Biochemist: The target is the UPF0125 protein A9E74_00569 from Pseudomonadota.

Target sequence: MEPVNAKLITVEIAYALPDEQVILSLEVPDNTTVEQAVKRSGILERYPQINIEKDKVGIFGKICKMDATLSHKDRIEIYRPLIADPKESRRQKAEMEKKNKTAEAAND

Starting minibinder sequence: SYYEYYKDFDAESIIYKINFIINLYAGQPNVLKEMDLFEALYDVATEKISKEKDKDIKENLKDIREALLEFVKKNQ

This is the structural model for those sequences.
């Protein structure tokens, strides 16, 4: 018995790479979870690097669980892993400094 | 206001949100229309840096706040 389960809400799913950004819009039942909407959107097929078990998601910037329910006009944000290793950050900064000097000398 | 909305988010959410919006608006022609959002997130990150006790989270907040500033400068 599902007396009011016909109500639909509109939600968005956003994923952003440095060179490519996507926002998908879909209509789902109002009891739909984040996980269900993500799986239903097709975004996992488009971006197989998304690991739904490990990657964090949020709704308008607030990290949430995959079983969180959605509200009308929510935007689900699928986040990329953060670099939390200070050694890796220092290596990246050193490489950037080398490239800047080379680019300046190349007169590009 | 965006500041009022984000000021009570946890530090991790703020870090992930800033990284997300930098990538979301990369290459977008309307970055300047979102300056209120960027300024609010910068201010929230600044307040969280002052209060954060976890050294790794604090450093991540500092790094991502700087990345946001660099992003805004490049897109003005």
């Amino acid at each position: 018995m599902e007396p009011v389960n016909a109500k639909l809400i509109t939600v968005e799913i956003a994923y952003a790479l440095p060179d490519e950004q996507v926002i998908l819009s879909l209509e789902v039942p109002d009891n739909t979870t984040v996980e269900q909407a993500v799986k239903r959107s097709g975004i996992l097929e488009r971006y197989p690097q998304i690991n739904i078990e490990k990657d964090k998601v949020g709704i308008f910037g607030k990290i949430c669980k995959m079983d969180a329910t959605l509200s009308h006009k929510d935007r689900i944000e699928i986040y990329r892993p953060l670099i939390a290793d200070p050694k890796e950050s220092r290596r990246q900064k050193a490489e950037m400094e080398k490239k800047n000097k080379t680019a300046e000398a190349a007169n590009d | 206001s965006y500041y009022e909305y984000y000021k009570d988010f946890d530090a991790e959410s703020i870090i992930y949100k800033i990284n997300f919006i930098i990538n979301l608006y990369a290459g977008q022609p309307n970055v300047l229309k979102e300056m209120d959002l960027f300024e609010a997130l910068y201010d929230v990150a600044t307040e969280k840096i002052s209060k954060e006790k976890d050294k790794d989270i604090k450093e991540n907040l500092k790094d991502i706040r700087e990345a946001l500033l660099e992003f805004v400068k490049k897109n003005q």

Structural biologist: Every structure and effect here comes from a prediction model, and nothing has been measured.

Biochemist: What happens when the binder carries F9M and L24I together?

Structural biologist: Predicted binding is sharply reduced. In the parent, loop residue F9 rests against the target's G61 and K62, and L24 in helix 2 against its A16. The mutant cannot be placed on the target with confidence. Losing a flat ring or adding a β-branch to a helix could each spoil the fit, but their effects cannot be separated.

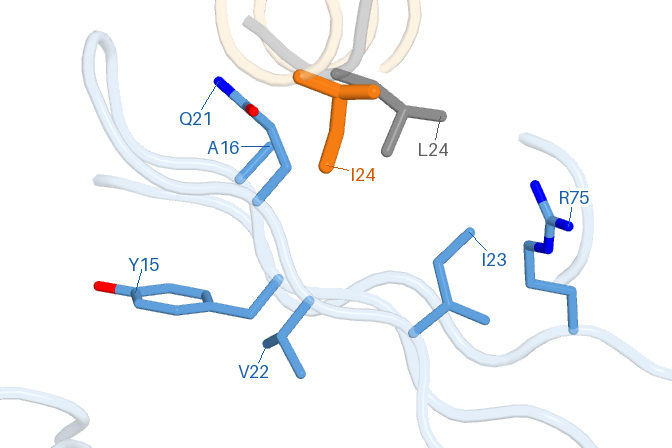
L24I in the mutant overlaid on the parent's pose, with the old side chain gray, the new one orange, and target residues including A16, Q21 and R75 blue. In every panel, a dashed line is a polar contact in that particular model; only those that persist from model to model count as bonds in the text.

Biochemist: What about Y6R, in helix 1?

Structural biologist: It is predicted to be very damaging. Tyrosine only grazes the target's F60, and arginine finds no lasting partner. So small a contact hardly explains the loss; perhaps the ring also supports the binder's own fold.

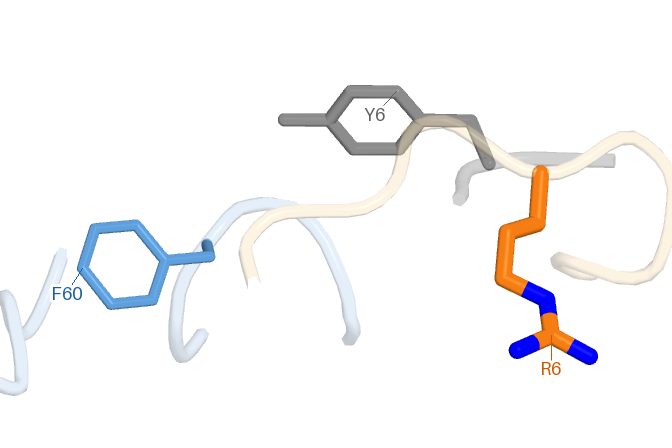
Y6R beside the target's F60.

Biochemist: How does S13L fare with I15V, both in helix 2?

Structural biologist: The modelled interaction gets much weaker. The parent's S13 hydrogen-bonds to the backbone of the target's I63, and I15 packs against the target's L82. Leucine has no hydroxyl for that bond, and valine has a shorter reach. Either could matter, and no reliable pose remains to distinguish them.

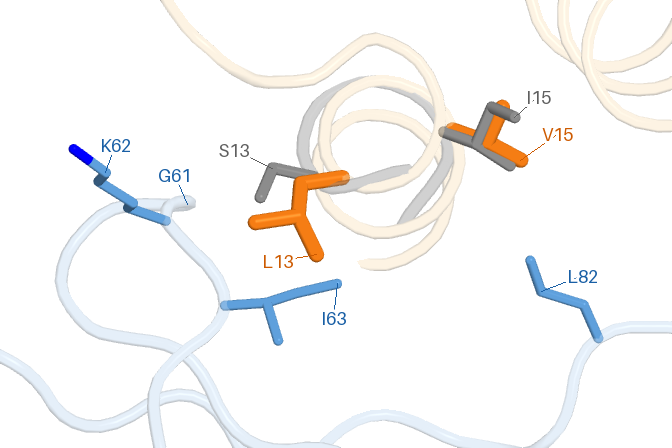
S13L and I15V overlaid on the parent's pose, near target residues G61, K62, I63 and L82.

Biochemist: And S13W alone?

Structural biologist: It underperforms badly in silico, again with no dependable pose. A bulky indole replaces the small hydroxyl that bonds to the target's I63 backbone. Both mutants with a large side chain here fare poorly, suggesting a need for something small and polar.

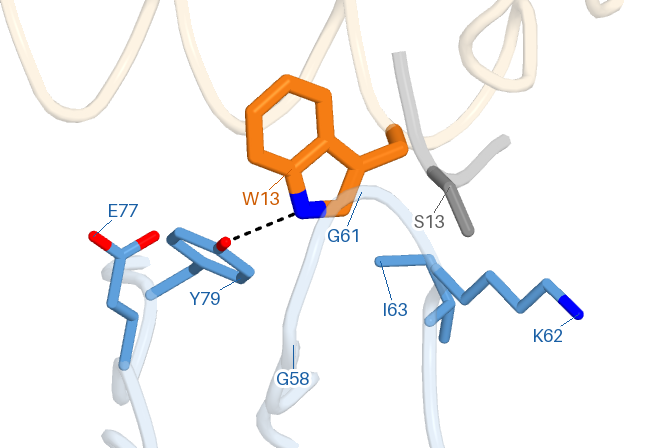
S13W among target residues including G61, K62 and I63.

Biochemist: Suppose Y6R is combined with A26E, in helix 2.

Structural biologist: That pair is predicted to be very harmful. The parent's Y6 brushes the target's F60, and A26 brushes its P18 and Q21, but the mutant's placement is uncertain. Since Y6R is so costly alone, this says little about the glutamate.

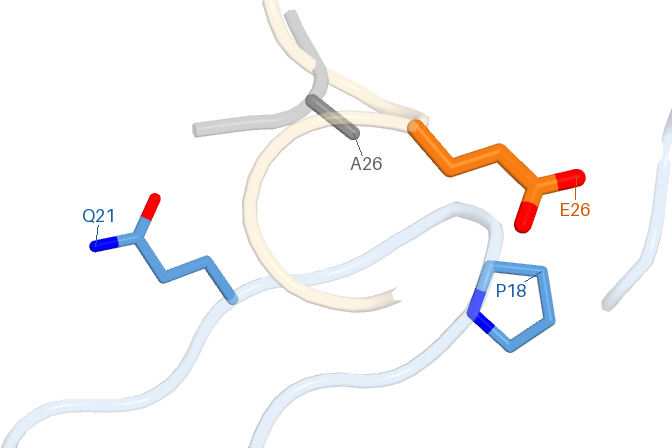
A26E near the target's P18 and Q21.

Biochemist: What does N23Q do in helix 2?

Structural biologist: Predicted binding is reduced. Asparagine nestles against the target's A16, L17 and P18, with a backbone hydrogen bond to Q21. Glutamine gives these up to pack against and hydrogen-bond with the target's R80. Its extra methylene seems to make it too long for the original niche.

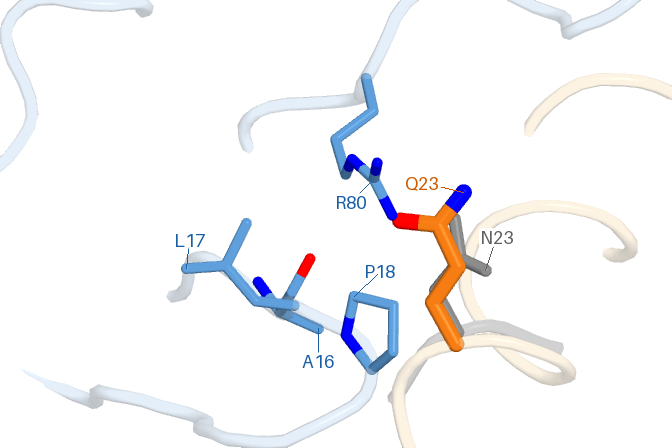
N23Q with target residues A16, L17, P18 and R80.

Biochemist: How about A26V?

Structural biologist: The modelled interaction gets weaker. Valine packs against the target's P18, where alanine only skims P18 and Q21, so the contacts don't explain the drop. One possibility is that β-branched valine suits the helix less well.

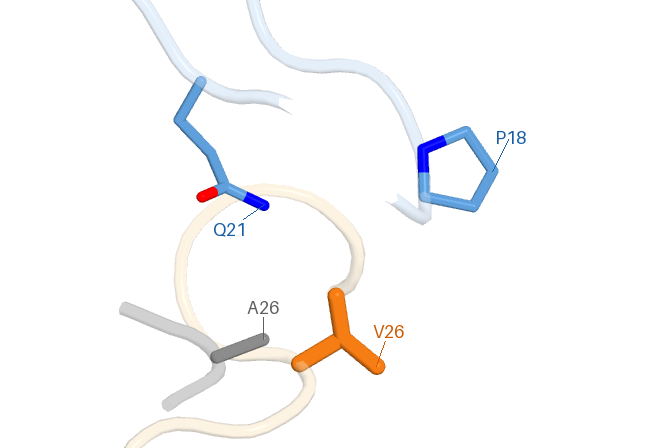
A26V next to the target's P18 and Q21.

Biochemist: What comes of N23D?

Structural biologist: It is predicted to be advantageous, and this mutant becomes the parent. Aspartate retains the packing on the target's A16, L17 and P18 and the backbone bond to Q21, while adding a salt bridge to R80. Being asparagine's size, it can apparently engage R80 without leaving the niche as glutamine does. Elsewhere, the binder's D10 gains a salt bridge to the target's K62.

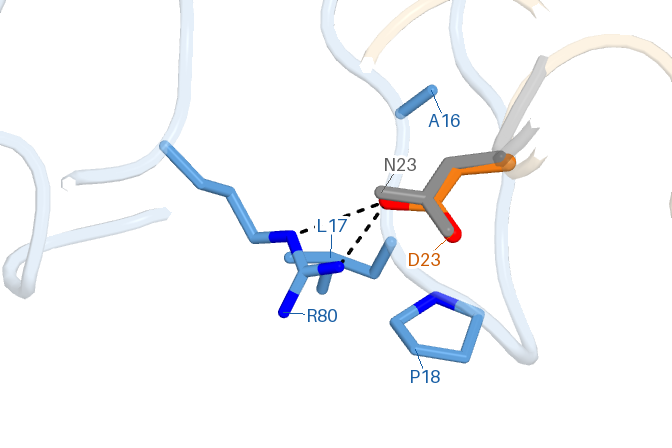
N23D with the target's A16, L17, P18 and R80.

Biochemist: On that parent, what is the effect of G27N, in the loop after helix 2?

Structural biologist: Predicted binding is essentially unchanged, so the parent stays. Glycine lightly touches the target's Q21, whereas asparagine hydrogen-bonds to the backbone of its P18. A bond at the rim may gain little, because water can satisfy the same groups.

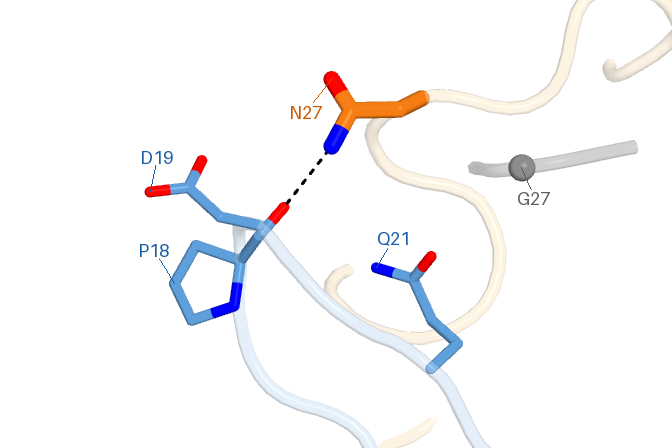
G27N near target residues P18, D19 and Q21.

Biochemist: And G27N together with E66K, in helix 4?

Structural biologist: The pair is predicted to be harmless but no help, and is not kept. Here N27 merely brushes the target's P18 and Q21, so its hydrogen bond looks unreliable. Binder position 66 has no persistent target contact with either charge.

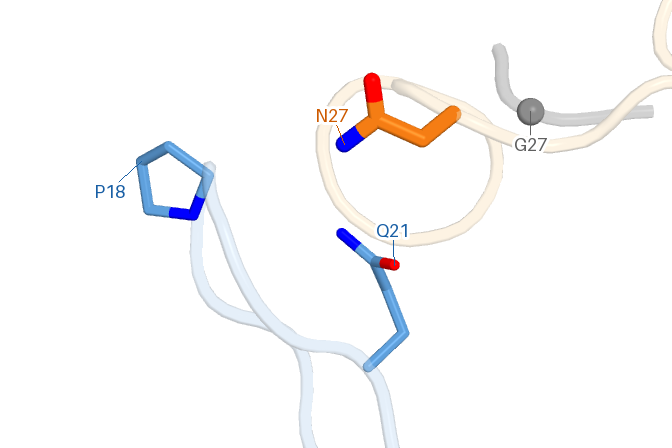
G27N beside the target's P18 and Q21.

Biochemist: What does Y16F do in helix 2?

Structural biologist: It is predicted to be tolerated, with no real gain, so tyrosine stays. Both rings pack against the target's K56, I63, Y79 and L82. This largely hydrophobic patch appears to use the ring and have little need for the hydroxyl.

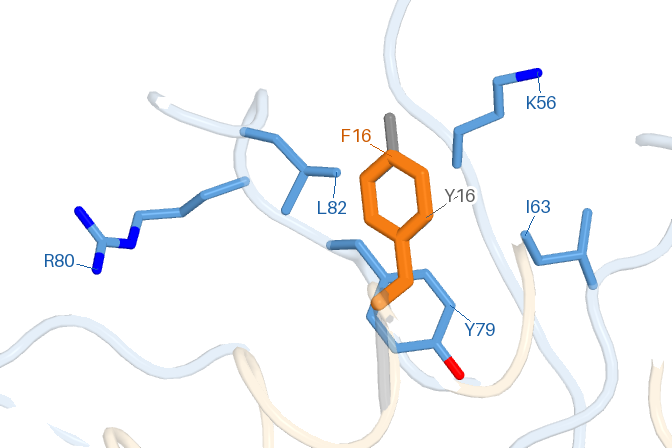
Y16F among target residues K56, I63, Y79, R80 and L82.

Biochemist: How do K17Y in helix 2 and L69K in helix 4 perform together?

Structural biologist: Predicted binding is greatly improved, and both pass into the new parent. K17 packs on the target's G61 and forms a salt bridge with E77; tyrosine gives up the bridge and packs against both. Glycine leaves the backbone exposed, which may suit a flat ring. The binder also loses D10's bridge to target K62 and L24's packing on target Q21. Position 69 makes no sustained target contact before or after, so tyrosine is the likelier cause, although neither mutation is examined alone.

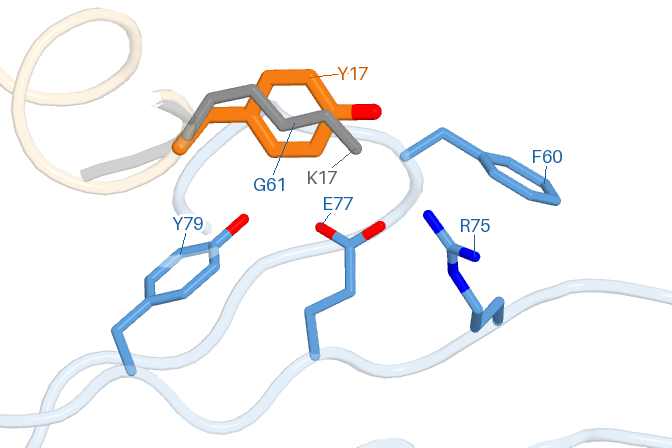
K17Y with target residues F60, G61, R75, E77 and Y79.

Biochemist: What follows from E12L, in helix 2?

Structural biologist: The modelled interaction stays about as strong, and the parent is retained. Glutamate packs against the target's K56 and I63 and forms a salt bridge with K56, while leucine keeps only the I63 contact. The bridge seems dispensable, perhaps because burying charges offsets their attraction.

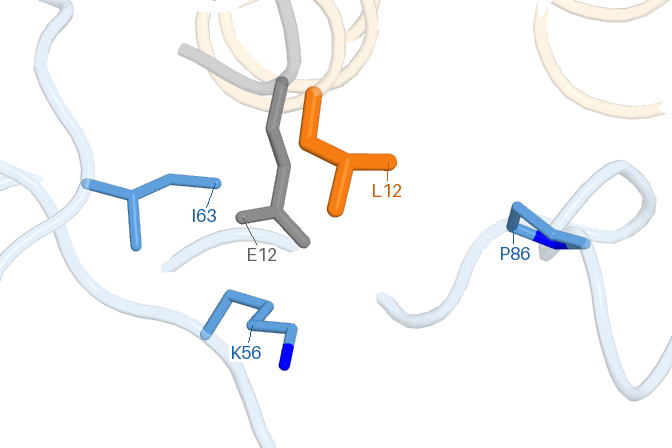
E12L near the target's K56, I63 and P86.

Biochemist: And D56Y, in the binder's helix 4?

Structural biologist: Predicted binding is about the same, so it is not carried forward. Aspartate grazes the target's K87, and tyrosine its D85 and P86, so neither gets much purchase. The bridge from binder D10 to target K62 returns without evident benefit, suggesting that it counts for little.

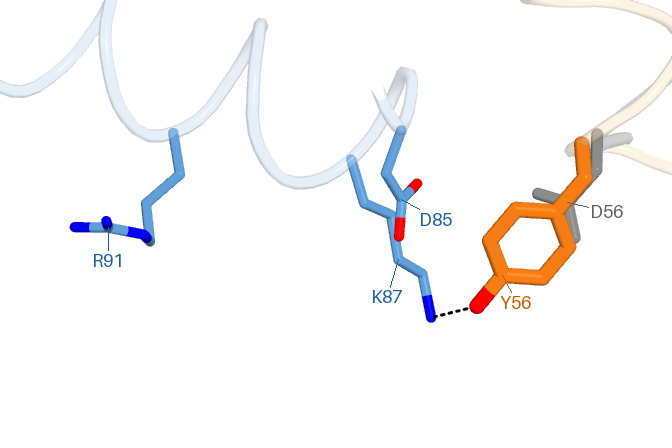
D56Y near target residues D85, K87 and R91.

Biochemist: What about Y17R?

Structural biologist: It underperforms the parent by a wide margin in silico. Arginine still packs on the target's G61, but replaces tyrosine's packing on E77 with a salt bridge, much like the original lysine. With the binder's K69 still present, this supports the inference that position 17 benefits more from tyrosine's ring than from a flexible, positively charged chain.

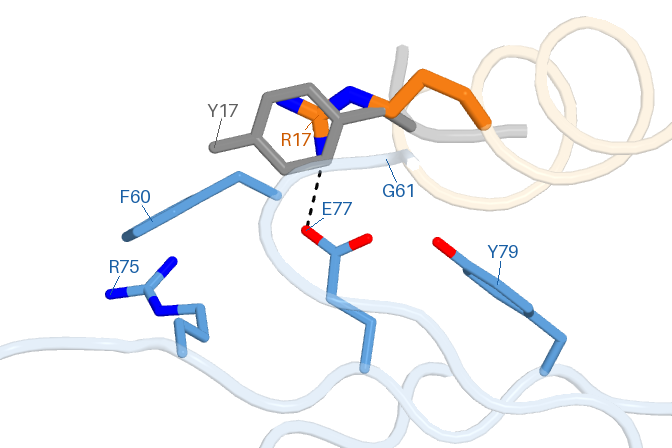
Y17R among the target's F60, G61, R75, E77 and Y79.

Biochemist: How does loop mutation D10N fare with L24G?

Structural biologist: The combination is predicted to be harmful. D10's faint contact with the target's K62 disappears, and where L24 packs against the target's A16, glycine only skims A16 and Q21. The binder's F20 gains contact with the target's Y15. Glycine removes a hydrophobic side chain and tends to loosen helices, making it the likelier culprit, but D10N may contribute.

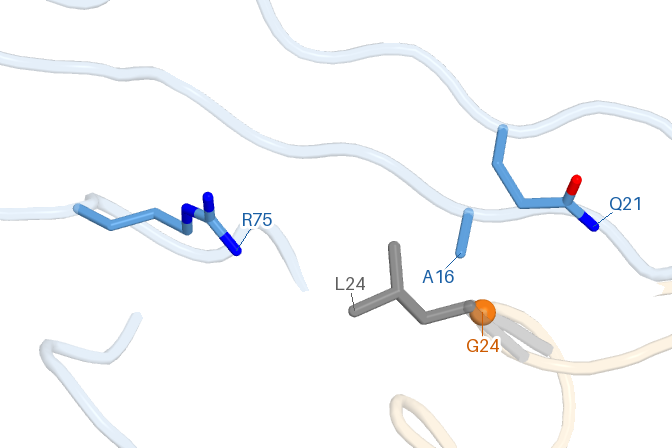
L24G with target residues A16, Q21 and R75.

Biochemist: What does F20R do in helix 2?

Structural biologist: The modelled interaction gets far weaker. Phenylalanine lies across the target's strand residues A14, A16 and E77 and the adjoining Y79, whereas the arginine mutant has no trustworthy pose. The small alanines probably leave a nonpolar floor that suits a ring and disfavors a buried charge, even with E77 nearby.

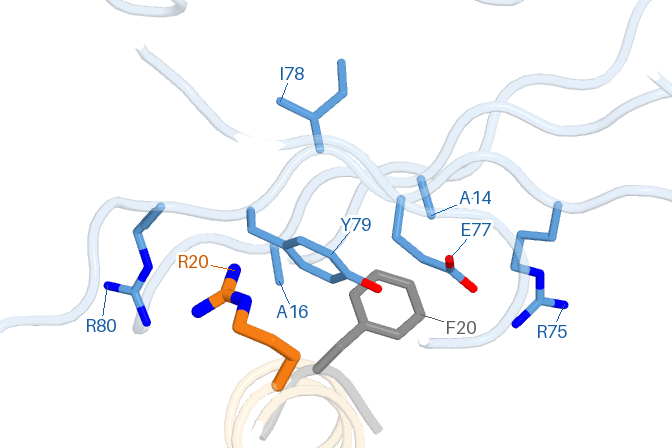
F20R among target residues including A14, A16, E77 and Y79.

Biochemist: And E12L combined with Y17W?

Structural biologist: Predicted binding is reduced. L12 loses glutamate's packing and salt bridge with the target's K56 and hardly reaches I63. Tryptophan packs on the target's G61 and E77 as tyrosine does, and the binder's F20 and L24 gain contacts with target Y15 and Q21, respectively. Since E12L alone is neutral, the larger indole may be fitting less well, though the two mutations could interact.

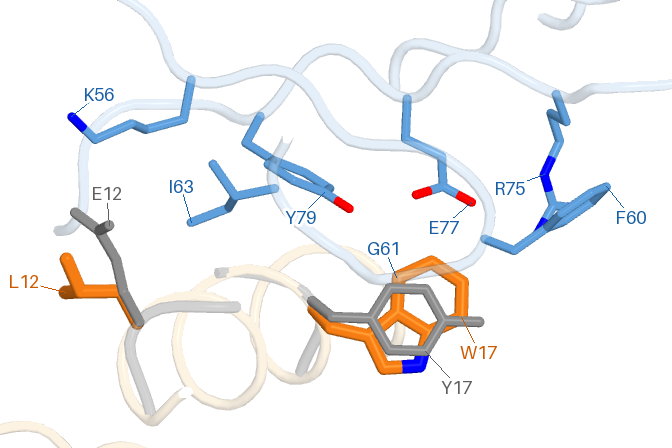
Y17W and E12L with target residues including K56, G61, I63 and E77.

Biochemist: Which design comes out best overall?

Structural biologist: The one carrying K17Y, N23D and L69K. Its predicted binding is greatly improved over the start, and its interface is modelled with confidence.

Its sequence is: SYYEYYKDFDAESIIYYINFIIDLYAGQPNVLKEMDLFEALYDVATEKISKEKDKDIKENLKDIREALKEFVKKNQ

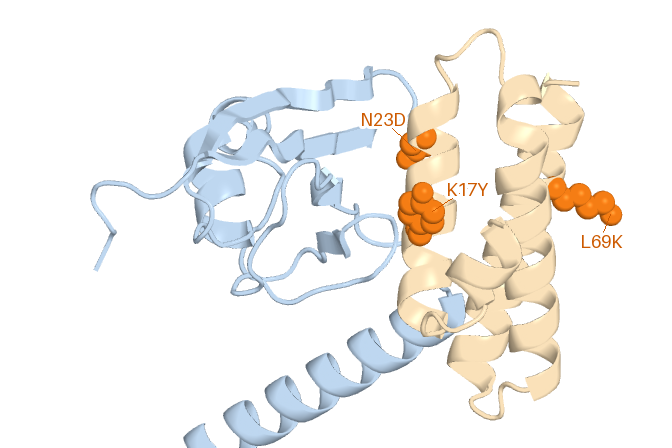
The whole final complex, with the target pale blue, the binder pale orange, and the side chains changed by K17Y, N23D and L69K as orange spheres.

Biochemist: So what does this target want from a binder?

Structural biologist: The predictions favor an interface carried by helix 2, with aromatic rings at its center. Binder position 16 takes tyrosine or phenylalanine against the target's K56, I63, Y79 and L82. Position 17 does best with tyrosine over G61 and E77, and position 20 with phenylalanine over A14, A16 and Y79. On either side, they favor short polar residues: serine at 13 for the target's I63 backbone, and aspartate at 23 to fit beside P18 and pair with R80.

The binder's F9, I15 and L24 add hydrophobic packing that looks worth keeping, although they are only changed in pairs of mutations, and N19 also rests on the target's L82. Binder positions 12, 27, 56 and 66 accept the changes tried without predicted gain. The predictions argue against arginine at 6, 17 or 20, bulk at 13, glutamine at 23, valine at 26, and probably tryptophan at 17 and glycine at 24. Added charge pairs look most promising where, as with D23, they leave the existing packing intact.